# Nanobody mutations against a bdelloid cytochrome P450

The site on this cytochrome P450 from Bdelloidea posed a problem of mixed chemistry: a nanobody had to cover greasy, largely helical surface while accommodating a glutamate and an arginine. All structures and effects here came from prediction rather than measurement, and real binding may differ.

Target sequence: MVWMLYVLMTNENVLQACREEVDRVLPNGIELTNEHLQDLLVCEAVINETLRLYPPVPFFPRHCIREHMIGTERQMRMPKDAIIFVNSYVLHRRSDMWPRPLEFDYTRWMRDPKTGLKPKLPHPYAYLPFAAGPRSCIGQNFALLETKIMLAMFIQRCNFDLVPGQKIVPEIKITMRPKYGLWANISKRQI

Starting nanobody: QVQLQESGGGLVQAGGSLRLSCTASGRTEDLYLMGWFRQAPGKEREFVATVLVFGSITDYADSVKGRFTISRDNAKNTVYLQMNSLKPEDTAVYYCAARDLLLSLILGGYDYWGQGTQVTVSS

Co-folded model of the target and the binder:
């Protein structure tokens, strides 16, 4: 959540796009309902792009249960009980999988206007925002729906401005957080 | 300030059912998530179930899936936990909790807690 607010405060076009969508889907400050969630497509795209660049779990272990071979070009024997670390931060920045990998571009997640279909990932494992792999069931999607609701409510109800002169630097311990915090001025929107 | 009040606890035989209620009062307009936790004697408090306030979207601990159902009555600012097929290991104090939009950014976790209601499941 904190990184999403950082993105919105440092990318005026992204904030404006989210605000236009929220104001259209929720006109005159009406309350968000379950039926509105499927219409918050820009908000969903912004969440996905934030999670690409700022995954909350950027580095996670996997445990090899049974010995097997892995790899296509260079095969490696993976012993039973080996521990492998997956670096989602790096995976989400691969230039062979992500055009303009360091640029925040929520439009990469938007539906094709001609077909209405969501974009395909370049590989099923190119996007690992929660260390669990691609989202496929409702229980695994709860955190994303929570985040979408929080974002829509923030956009609807608040103005927020970054406090000037901050140094915003990622720090990775168990999770990825701003090293020096993130400071903002928050006020209520006039609806 | 938000206040949470649980009710509906009690003693029940194994296989039985109880329905817990949690009513929120005060400044409730920014609550976006409500849920239930439980704490057995000598154990840490554990997650039970949660519901997003503006929808029917729910999540459950694996130990209660299929037996417990969380729901919300928006008109009464009340969240329910229907507990079916109760087992002795469900014996605990059950706490209602809520997350506020702005406070959850500052504090993390759940911002408001109820006093708790005892559930005892006898064999």
């Amino acid at each position: 959540m904190v990184w999403m607010l950082y993105v919105l405060m440092t990318n005026e076009n992204v904030l404006q796009a989210c605000r236009e969508e929220v104001d259209r889907v929720l006109p005159n400050g009406i309350e968000l309902t379950n039926e509105h969630l499927q219409d918050l497509l820009v908000c969903e795209a912004v969440i996905n792009e934030t999670l690409r660049l700022y995954p909350p779990v950027p580095f996670f272990p996997r445990h090899c249960i049974r010995e097997h071979m892995i790899g296509t070009e260079r095969q490696m024997r993976m012993p039973k009980d080996a521990i492998i670390f997956v670096n989602s931060y790096v995976l989400h920045r691969r230039s062979d999988m992500w055009p303009r990998p360091l640029e925040f571009d929520y439009t990469r997640w938007m539906r094709d206007p001609k077909t209405g279909l969501k974009p395909k990932l370049p590989h099923p494992y190119a996007y690992l925002p929660f260390a669990a792999g691609p989202r496929s069931c409702i229980g695994q999607n709860f955190a994303l729906l929570e985040t979408k609701i929080m974002l829509a409510m923030f956009i609807q109800r608040c103005n927020f401005d970054l406090v000037p002169g901050q140094k915003i630097v990622p720090e990775i311990k168990i999770t990825m957080r701003p090293k020096y915090g993130l400071w903002a001025n928050i006020s209520k929107r006039q609806i | 300030q938000v206040q949470l009040q649980e009710s509906g606890g009690g003693l029940v035989q194994a296989g039985g059912s109880l329905r817990l209620s949690c009513t929120a009062s005060g400044r409730t307009e920014d609550l976006y998530l409500m849920g239930w936790f439980r704490q057995a004697p000598g154990k840490e408090r554990e997650f039970v179930a949660t519901v997003l306030v503006f929808g029917s979207i729910t999540d459950y601990a694996d130990s209660v899936k299929g037996r417990f159902t969380i729901s919300r009555d928006n008109a009464k600012n009340t969240v329910y936990l229907q507990m079916n097929s109760l087992k002795p290991e469900d014996t605990a104090v059950y706490y209602c909790a809520a997350r506020d939009l702005l406070l959850s950014l500052i504090l993390g976790g759940y911002d408001y807690w109820g006093q708790g209601t005892q559930v005892t499941v006898s064999s």

Numbering runs sequentially along each chain, not by an antibody scheme. Each candidate was a mutant of the best design so far and was compared with it; mutations were kept only where stated.

## p.Tyr32Trp

Binder Tyr32, in CDR1, hydrogen-bonded to target Glu146 and lay against Met150 and Met153. Tryptophan here sharply lowered predicted affinity. No reliable pose emerged, suggesting that the indole was too bulky.

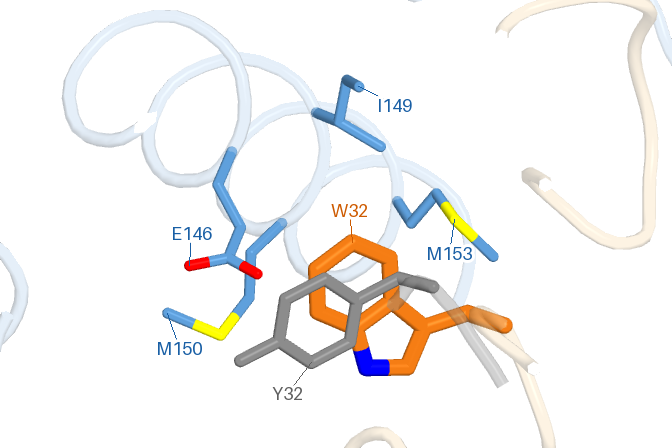
p.Tyr32Trp near target Glu146, Met150 and Met153, with the old side chain gray, the new orange and the target blue. These views use one predicted model apiece and draw its polar contacts as dashes; the description keeps to bonds found in a majority of the models.

## p.Phe54Trp + p.Leu101Phe

Binder Phe54 (CDR2) touched target Leu32, Thr33 and Met153; binder Leu101 (CDR3) touched target Met150, Met153 and Phe154. In the model, enlarging both appeared to leave a much poorer binder. Its placement was uncertain, perhaps through crowding at either position.

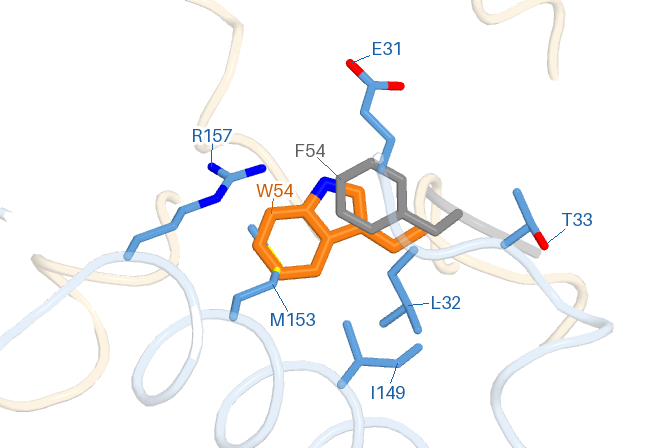
p.Phe54Trp overlaid on the earlier pose, near target Leu32, Thr33 and Met153.

## p.Tyr32Trp + p.Gly55Tyr + p.Leu105Ala

Besides Tyr32, this candidate changed binder Gly55, which grazed target Asn34, and Leu105, which covered target Met1, Leu5 and Phe154. The model estimated greatly diminished binding. It found no dependable pose, which the tryptophan alone could explain.

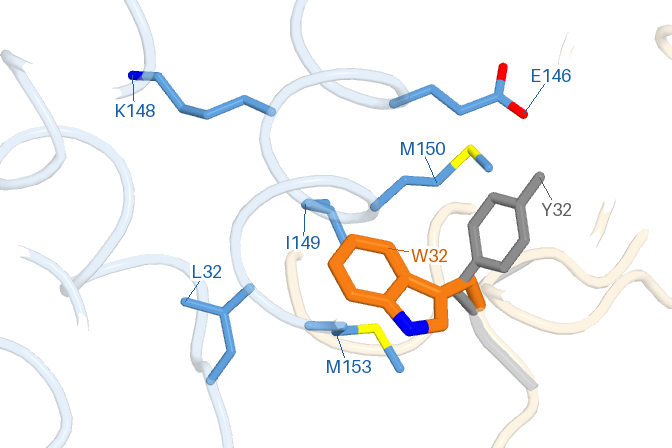
p.Tyr32Trp overlaid on the earlier pose, near target Glu146, Ile149 and Met153.

## p.Arg99Lys

Binder Arg99 (CDR3) formed a salt bridge with target Glu146. Predicted affinity for the lysine variant went up, making it the best design so far. The bridge persisted; the smaller charged group may have fitted better, though the contacts did not show why.

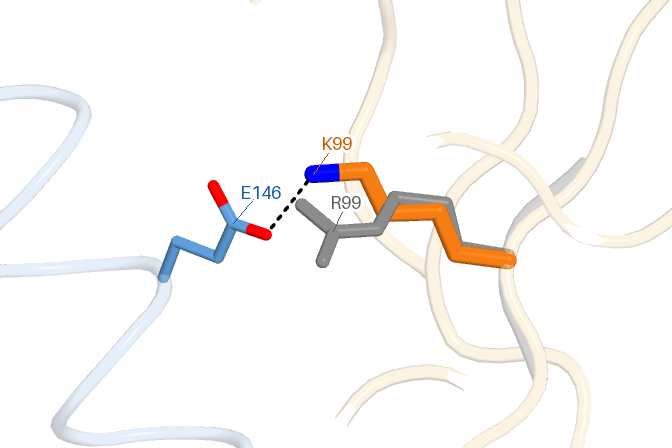
p.Arg99Lys beside target Glu146.

## p.Leu33Phe + p.Asp59Phe

Binder Leu33 (CDR1) and Asp59 (CDR2) both met target Phe142, and Leu33 also reached Glu146. With two phenylalanines, modelled affinity fell steeply. No convincing complex formed, possibly because the rings lacked room.

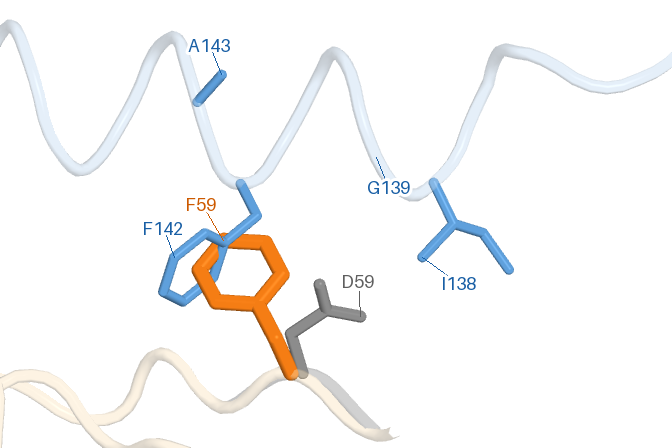
p.Asp59Phe overlaid on the earlier pose, near target Phe142 and Ala143.

## p.Leu101Val + p.Leu102Met

Binder Leu101 sat on target Met150, Met153 and Phe154, and binder Leu102 on target Phe154 and Ile186. The pair kept predicted affinity about unchanged. Valine retained leucine's partners and methionine traded Ile186 for Cys158, apparently an even hydrophobic exchange.

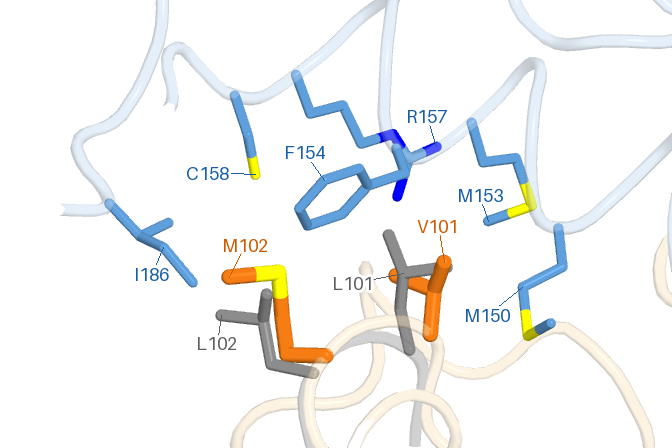
p.Leu101Val + p.Leu102Met near target Met153, Phe154 and Cys158.

## p.Leu102Val

Binder Leu102, against target Phe154 and Ile186, was shortened alone. In the model, binding appeared no better or worse. Valine only brushed Phe154, so the lost packing probably mattered little.

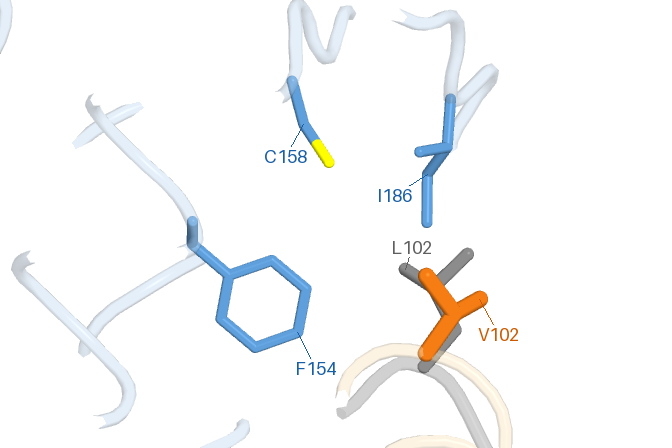
p.Leu102Val near target Phe154 and Ile186.

## p.Tyr32Arg + p.Ile57Phe

Binder Tyr32 bonded to target Glu146, while binder Ile57 (CDR2) rested on target Phe142 and Leu145. The model estimated that replacing both severely weakened binding. The pose became unreliable; a charge among methionines or an oversized ring could have been responsible.

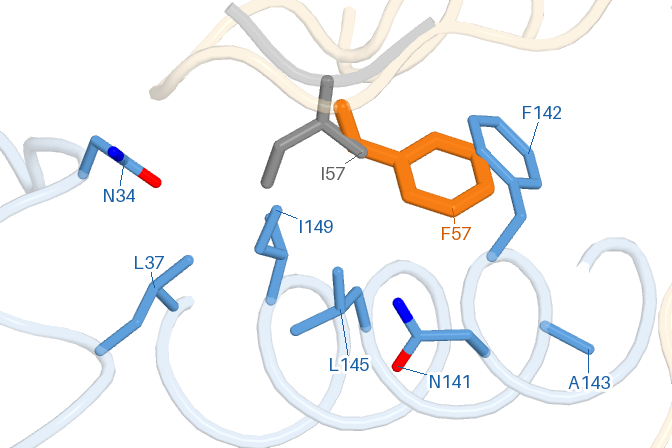
p.Ile57Phe overlaid on the earlier pose, near target Phe142 and Leu145.

## p.Leu33Ile + p.Leu101Phe

Binder Leu33 contacted target Phe142 and Glu146; binder Leu101 contacted target Met150, Met153 and Phe154. Predicted affinity went far down. No trustworthy pose remained, and since both replacements were hydrophobic, shape seemed the likelier problem.

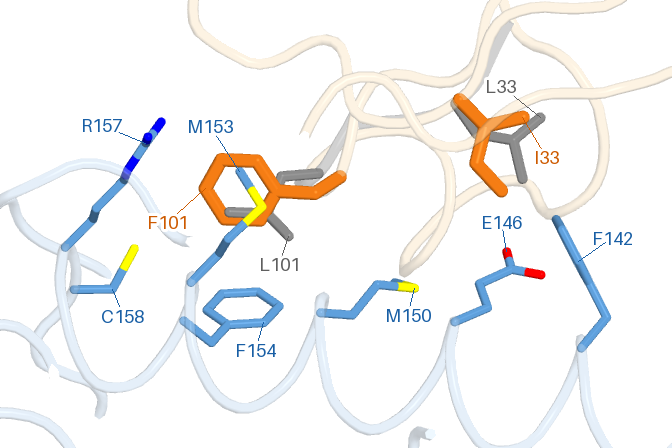
p.Leu33Ile + p.Leu101Phe near target Phe142, Met153 and Phe154.

## p.Asp30Asn + p.Tyr32Asn + p.Ser56Lys

Binder Asp30 (CDR1) paired with target Arg157, binder Tyr32 bonded to target Glu146, and binder Ser56 (CDR2) skimmed target Asn34. With these mutations, computed affinity plunged. The model could not place the binder confidently, plausibly because an anchoring charge and ring disappeared together.

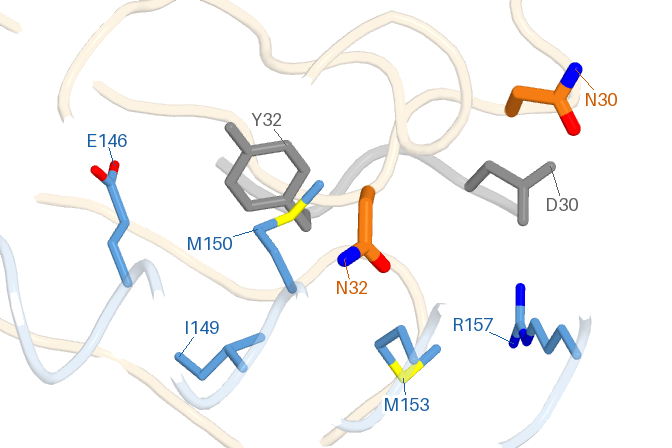
p.Asp30Asn + p.Tyr32Asn near target Glu146, Met153 and Arg157.

## p.Tyr32Asn + p.Leu52Phe + p.Leu102Ile

Alongside Tyr32 and Leu102, this candidate altered binder Leu52 (CDR2), which nestled among target Phe142, Leu145, Glu146 and Ile149. The combination lowered predicted affinity drastically. Docking was uncertain; losing the tyrosine ring was one possible cause.

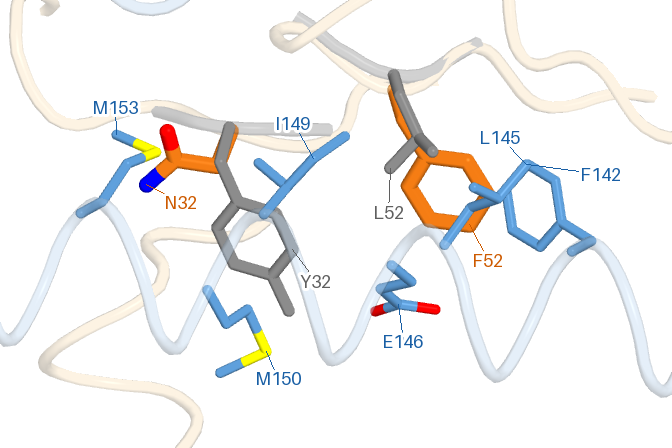
p.Tyr32Asn + p.Leu52Phe overlaid on the earlier pose, near target Phe142, Glu146 and Ile149.

## p.Ser104Met + p.Leu105Tyr

In CDR3, binder Ser104 grazed target Met150, and binder Leu105 covered target Met1, Leu5 and Phe154. In the model, binding appeared much the same. Tyrosine made no lasting contact, but methionine reached all four residues, seemingly compensating. Binder Asp30 gained a salt bridge to target Lys188, while binder Tyr32 lost its hydrogen bond and Leu102 left target Phe154.

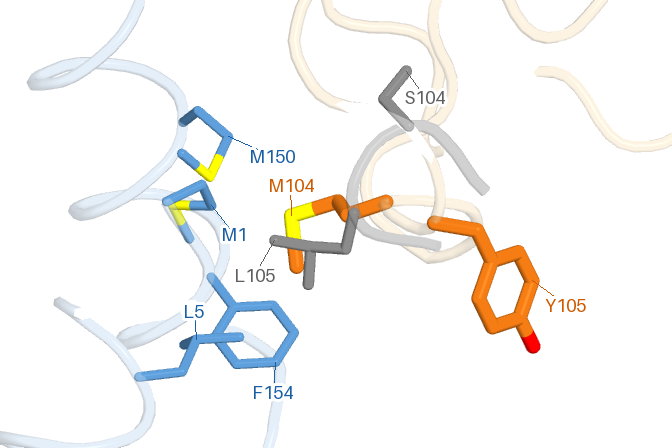
p.Ser104Met + p.Leu105Tyr near target Met1, Leu5, Met150 and Phe154.

## p.Tyr32Phe + p.Leu101Phe + p.Ser104Gly

Binder Tyr32, Leu101 and Ser104 all bordered target Met150, with Tyr32 also bonding to Glu146. The model estimated diminished binding. Binder Phe32 kept its packing without the hydrogen bond, Gly104 still grazed target Met150, and Phe101 shifted toward target Arg157 and Cys158. Binder Leu52 left target Glu146, and binder Arg27 neared the like-charged target Lys188. Any of these changes could have contributed.

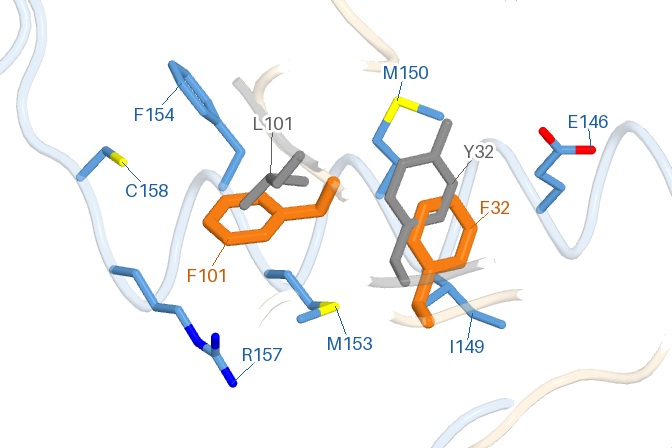
p.Tyr32Phe + p.Leu101Phe near target Glu146, Met153 and Arg157.

## p.Val53Ile + p.Phe54Ser + p.Leu102Lys

Binder Val53 brushed target Ile149; binder Phe54 now spanned target Leu32, Thr33, Asn34, Leu37 and Ile149; binder Leu102 met target Phe154 and Ile186. Predicted affinity dropped heavily. No credible pose survived, perhaps because polar side chains replaced two hydrophobic contacts.

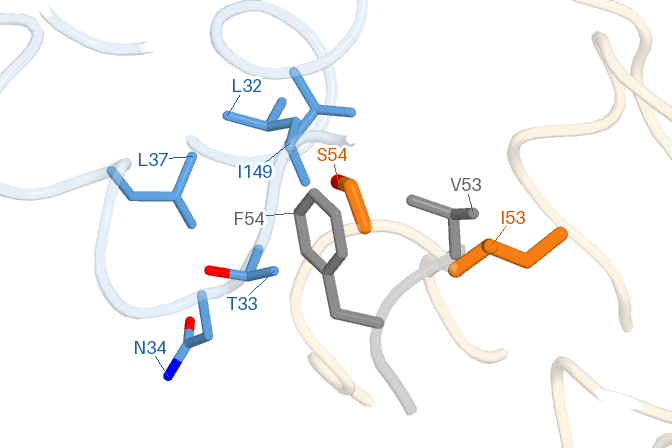
p.Val53Ile + p.Phe54Ser overlaid on the earlier pose, near target Leu32, Leu37 and Ile149.

## p.Leu52Phe

Binder Leu52 lay among target Phe142, Leu145, Glu146 and Ile149. With phenylalanine, modelled affinity fell. The ring lost Leu145, and binder Leu33 lost target Glu146, although binder Ser56 and Ile57 gained contact with target Asn34. The extra bulk probably displaced the loop.

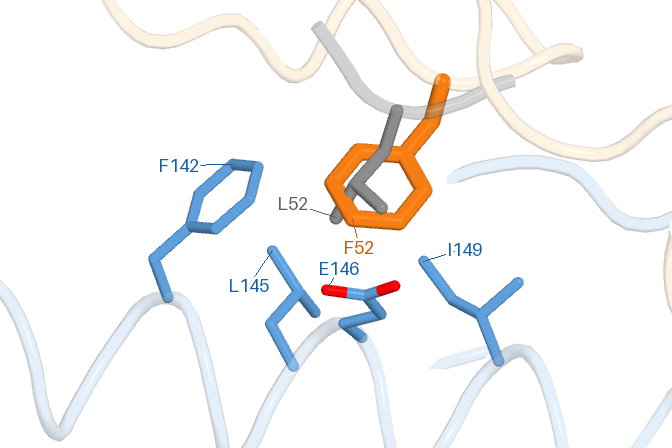
p.Leu52Phe near target Phe142, Leu145 and Ile149.

## p.Phe54Val + p.Leu105Phe

Binder Phe54 covered target Leu32, Thr33, Asn34, Leu37 and Ile149; binder Leu105 covered target Met1, Leu5 and Phe154. The pair raised predicted affinity and joined Lys99 in the best design so far. Valine kept the same partners with less bulk, while the new ring touched Met1 and Leu5. Better fit was plausible, but neither mutation was tested alone.

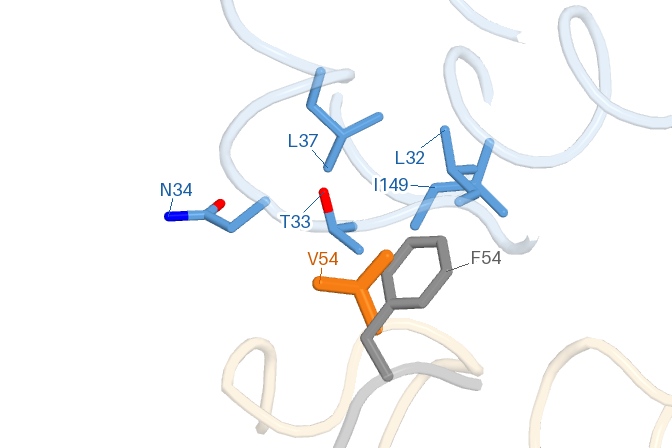
p.Phe54Val near target Leu32, Leu37 and Ile149.

## p.Glu29Asp + p.Leu101Val + p.Ser104Ala

Binder Glu29 (CDR1) hydrogen-bonded through its backbone to target Arg157. Binder Leu101 sat on target Met150, Met153 and Phe154, and binder Ser104 grazed that Met150. In the model, binding appeared better, and all three mutations were kept. Asp29 and Val101 preserved their predecessors' contacts, while Ala104 and Phe105 settled onto target Met150. Binder Ser56 gained a hydrogen bond to target Asn34 as binder Tyr32 lost its own. Closer nonpolar packing may have helped, though no mutation was isolated.

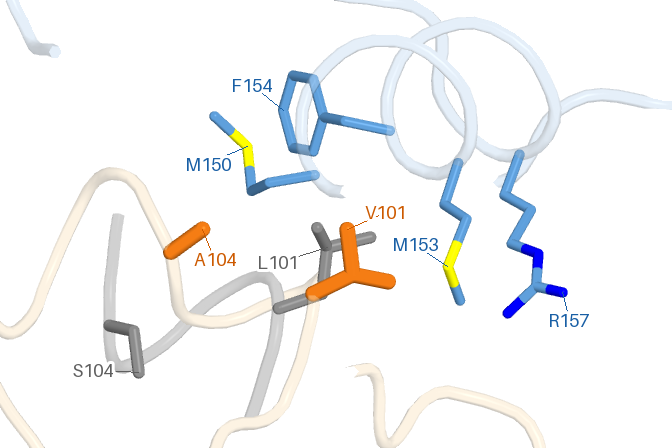
p.Leu101Val + p.Ser104Ala near target Met150, Met153 and Phe154.

## The resulting design and what the target favored

The best design overall carried p.Glu29Asp + p.Phe54Val + p.Arg99Lys + p.Leu101Val + p.Ser104Ala + p.Leu105Phe. It was predicted to bind far better than the starting nanobody, with moderate confidence in the interface.

Final nanobody: QVQLQESGGGLVQAGGSLRLSCTASGRTDDLYLMGWFRQAPGKEREFVATVLVVGSITDYADSVKGRFTISRDNAKNTVYLQMNSLKPEDTAVYYCAAKDVLLAFILGGYDYWGQGTQVTVSS

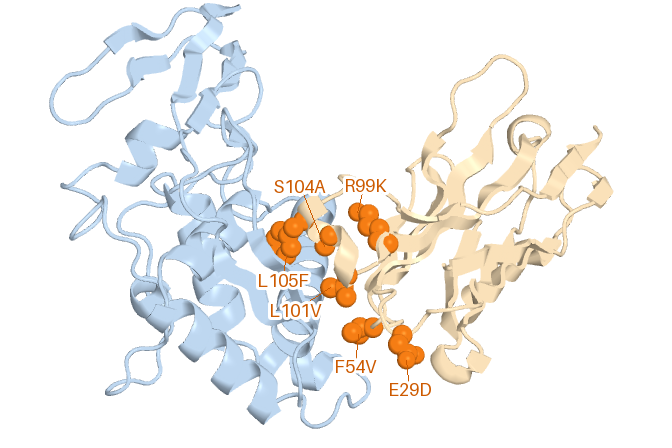
The final complex, with the target pale blue, the binder pale orange and mutated side chains as orange spheres.

The predictions favored compact hydrophobic side chains at binder positions 33, 52, 54 and 57, across target Phe142, Leu145, Ile149 and the Leu32 loop. In CDR3 they favored valine or leucine at 101, with alanine at 104 and phenylalanine at 105, covering target Met150, Phe154 and the N-terminus. Binder position 102 tolerated different aliphatic residues.

The favored design met the target's charges with binder Lys99 opposite Glu146 and binder Asp30 opposite Arg157. It also retained binder Tyr32, whose packing seemed more important than its hydrogen bond.

The predictions argued most directly against tryptophan at binder position 32 and phenylalanine at 52. Other added rings at 33, 57, 59 or 101, and polar replacements of hydrophobic contacts, also fared poorly, but were tested only in combination.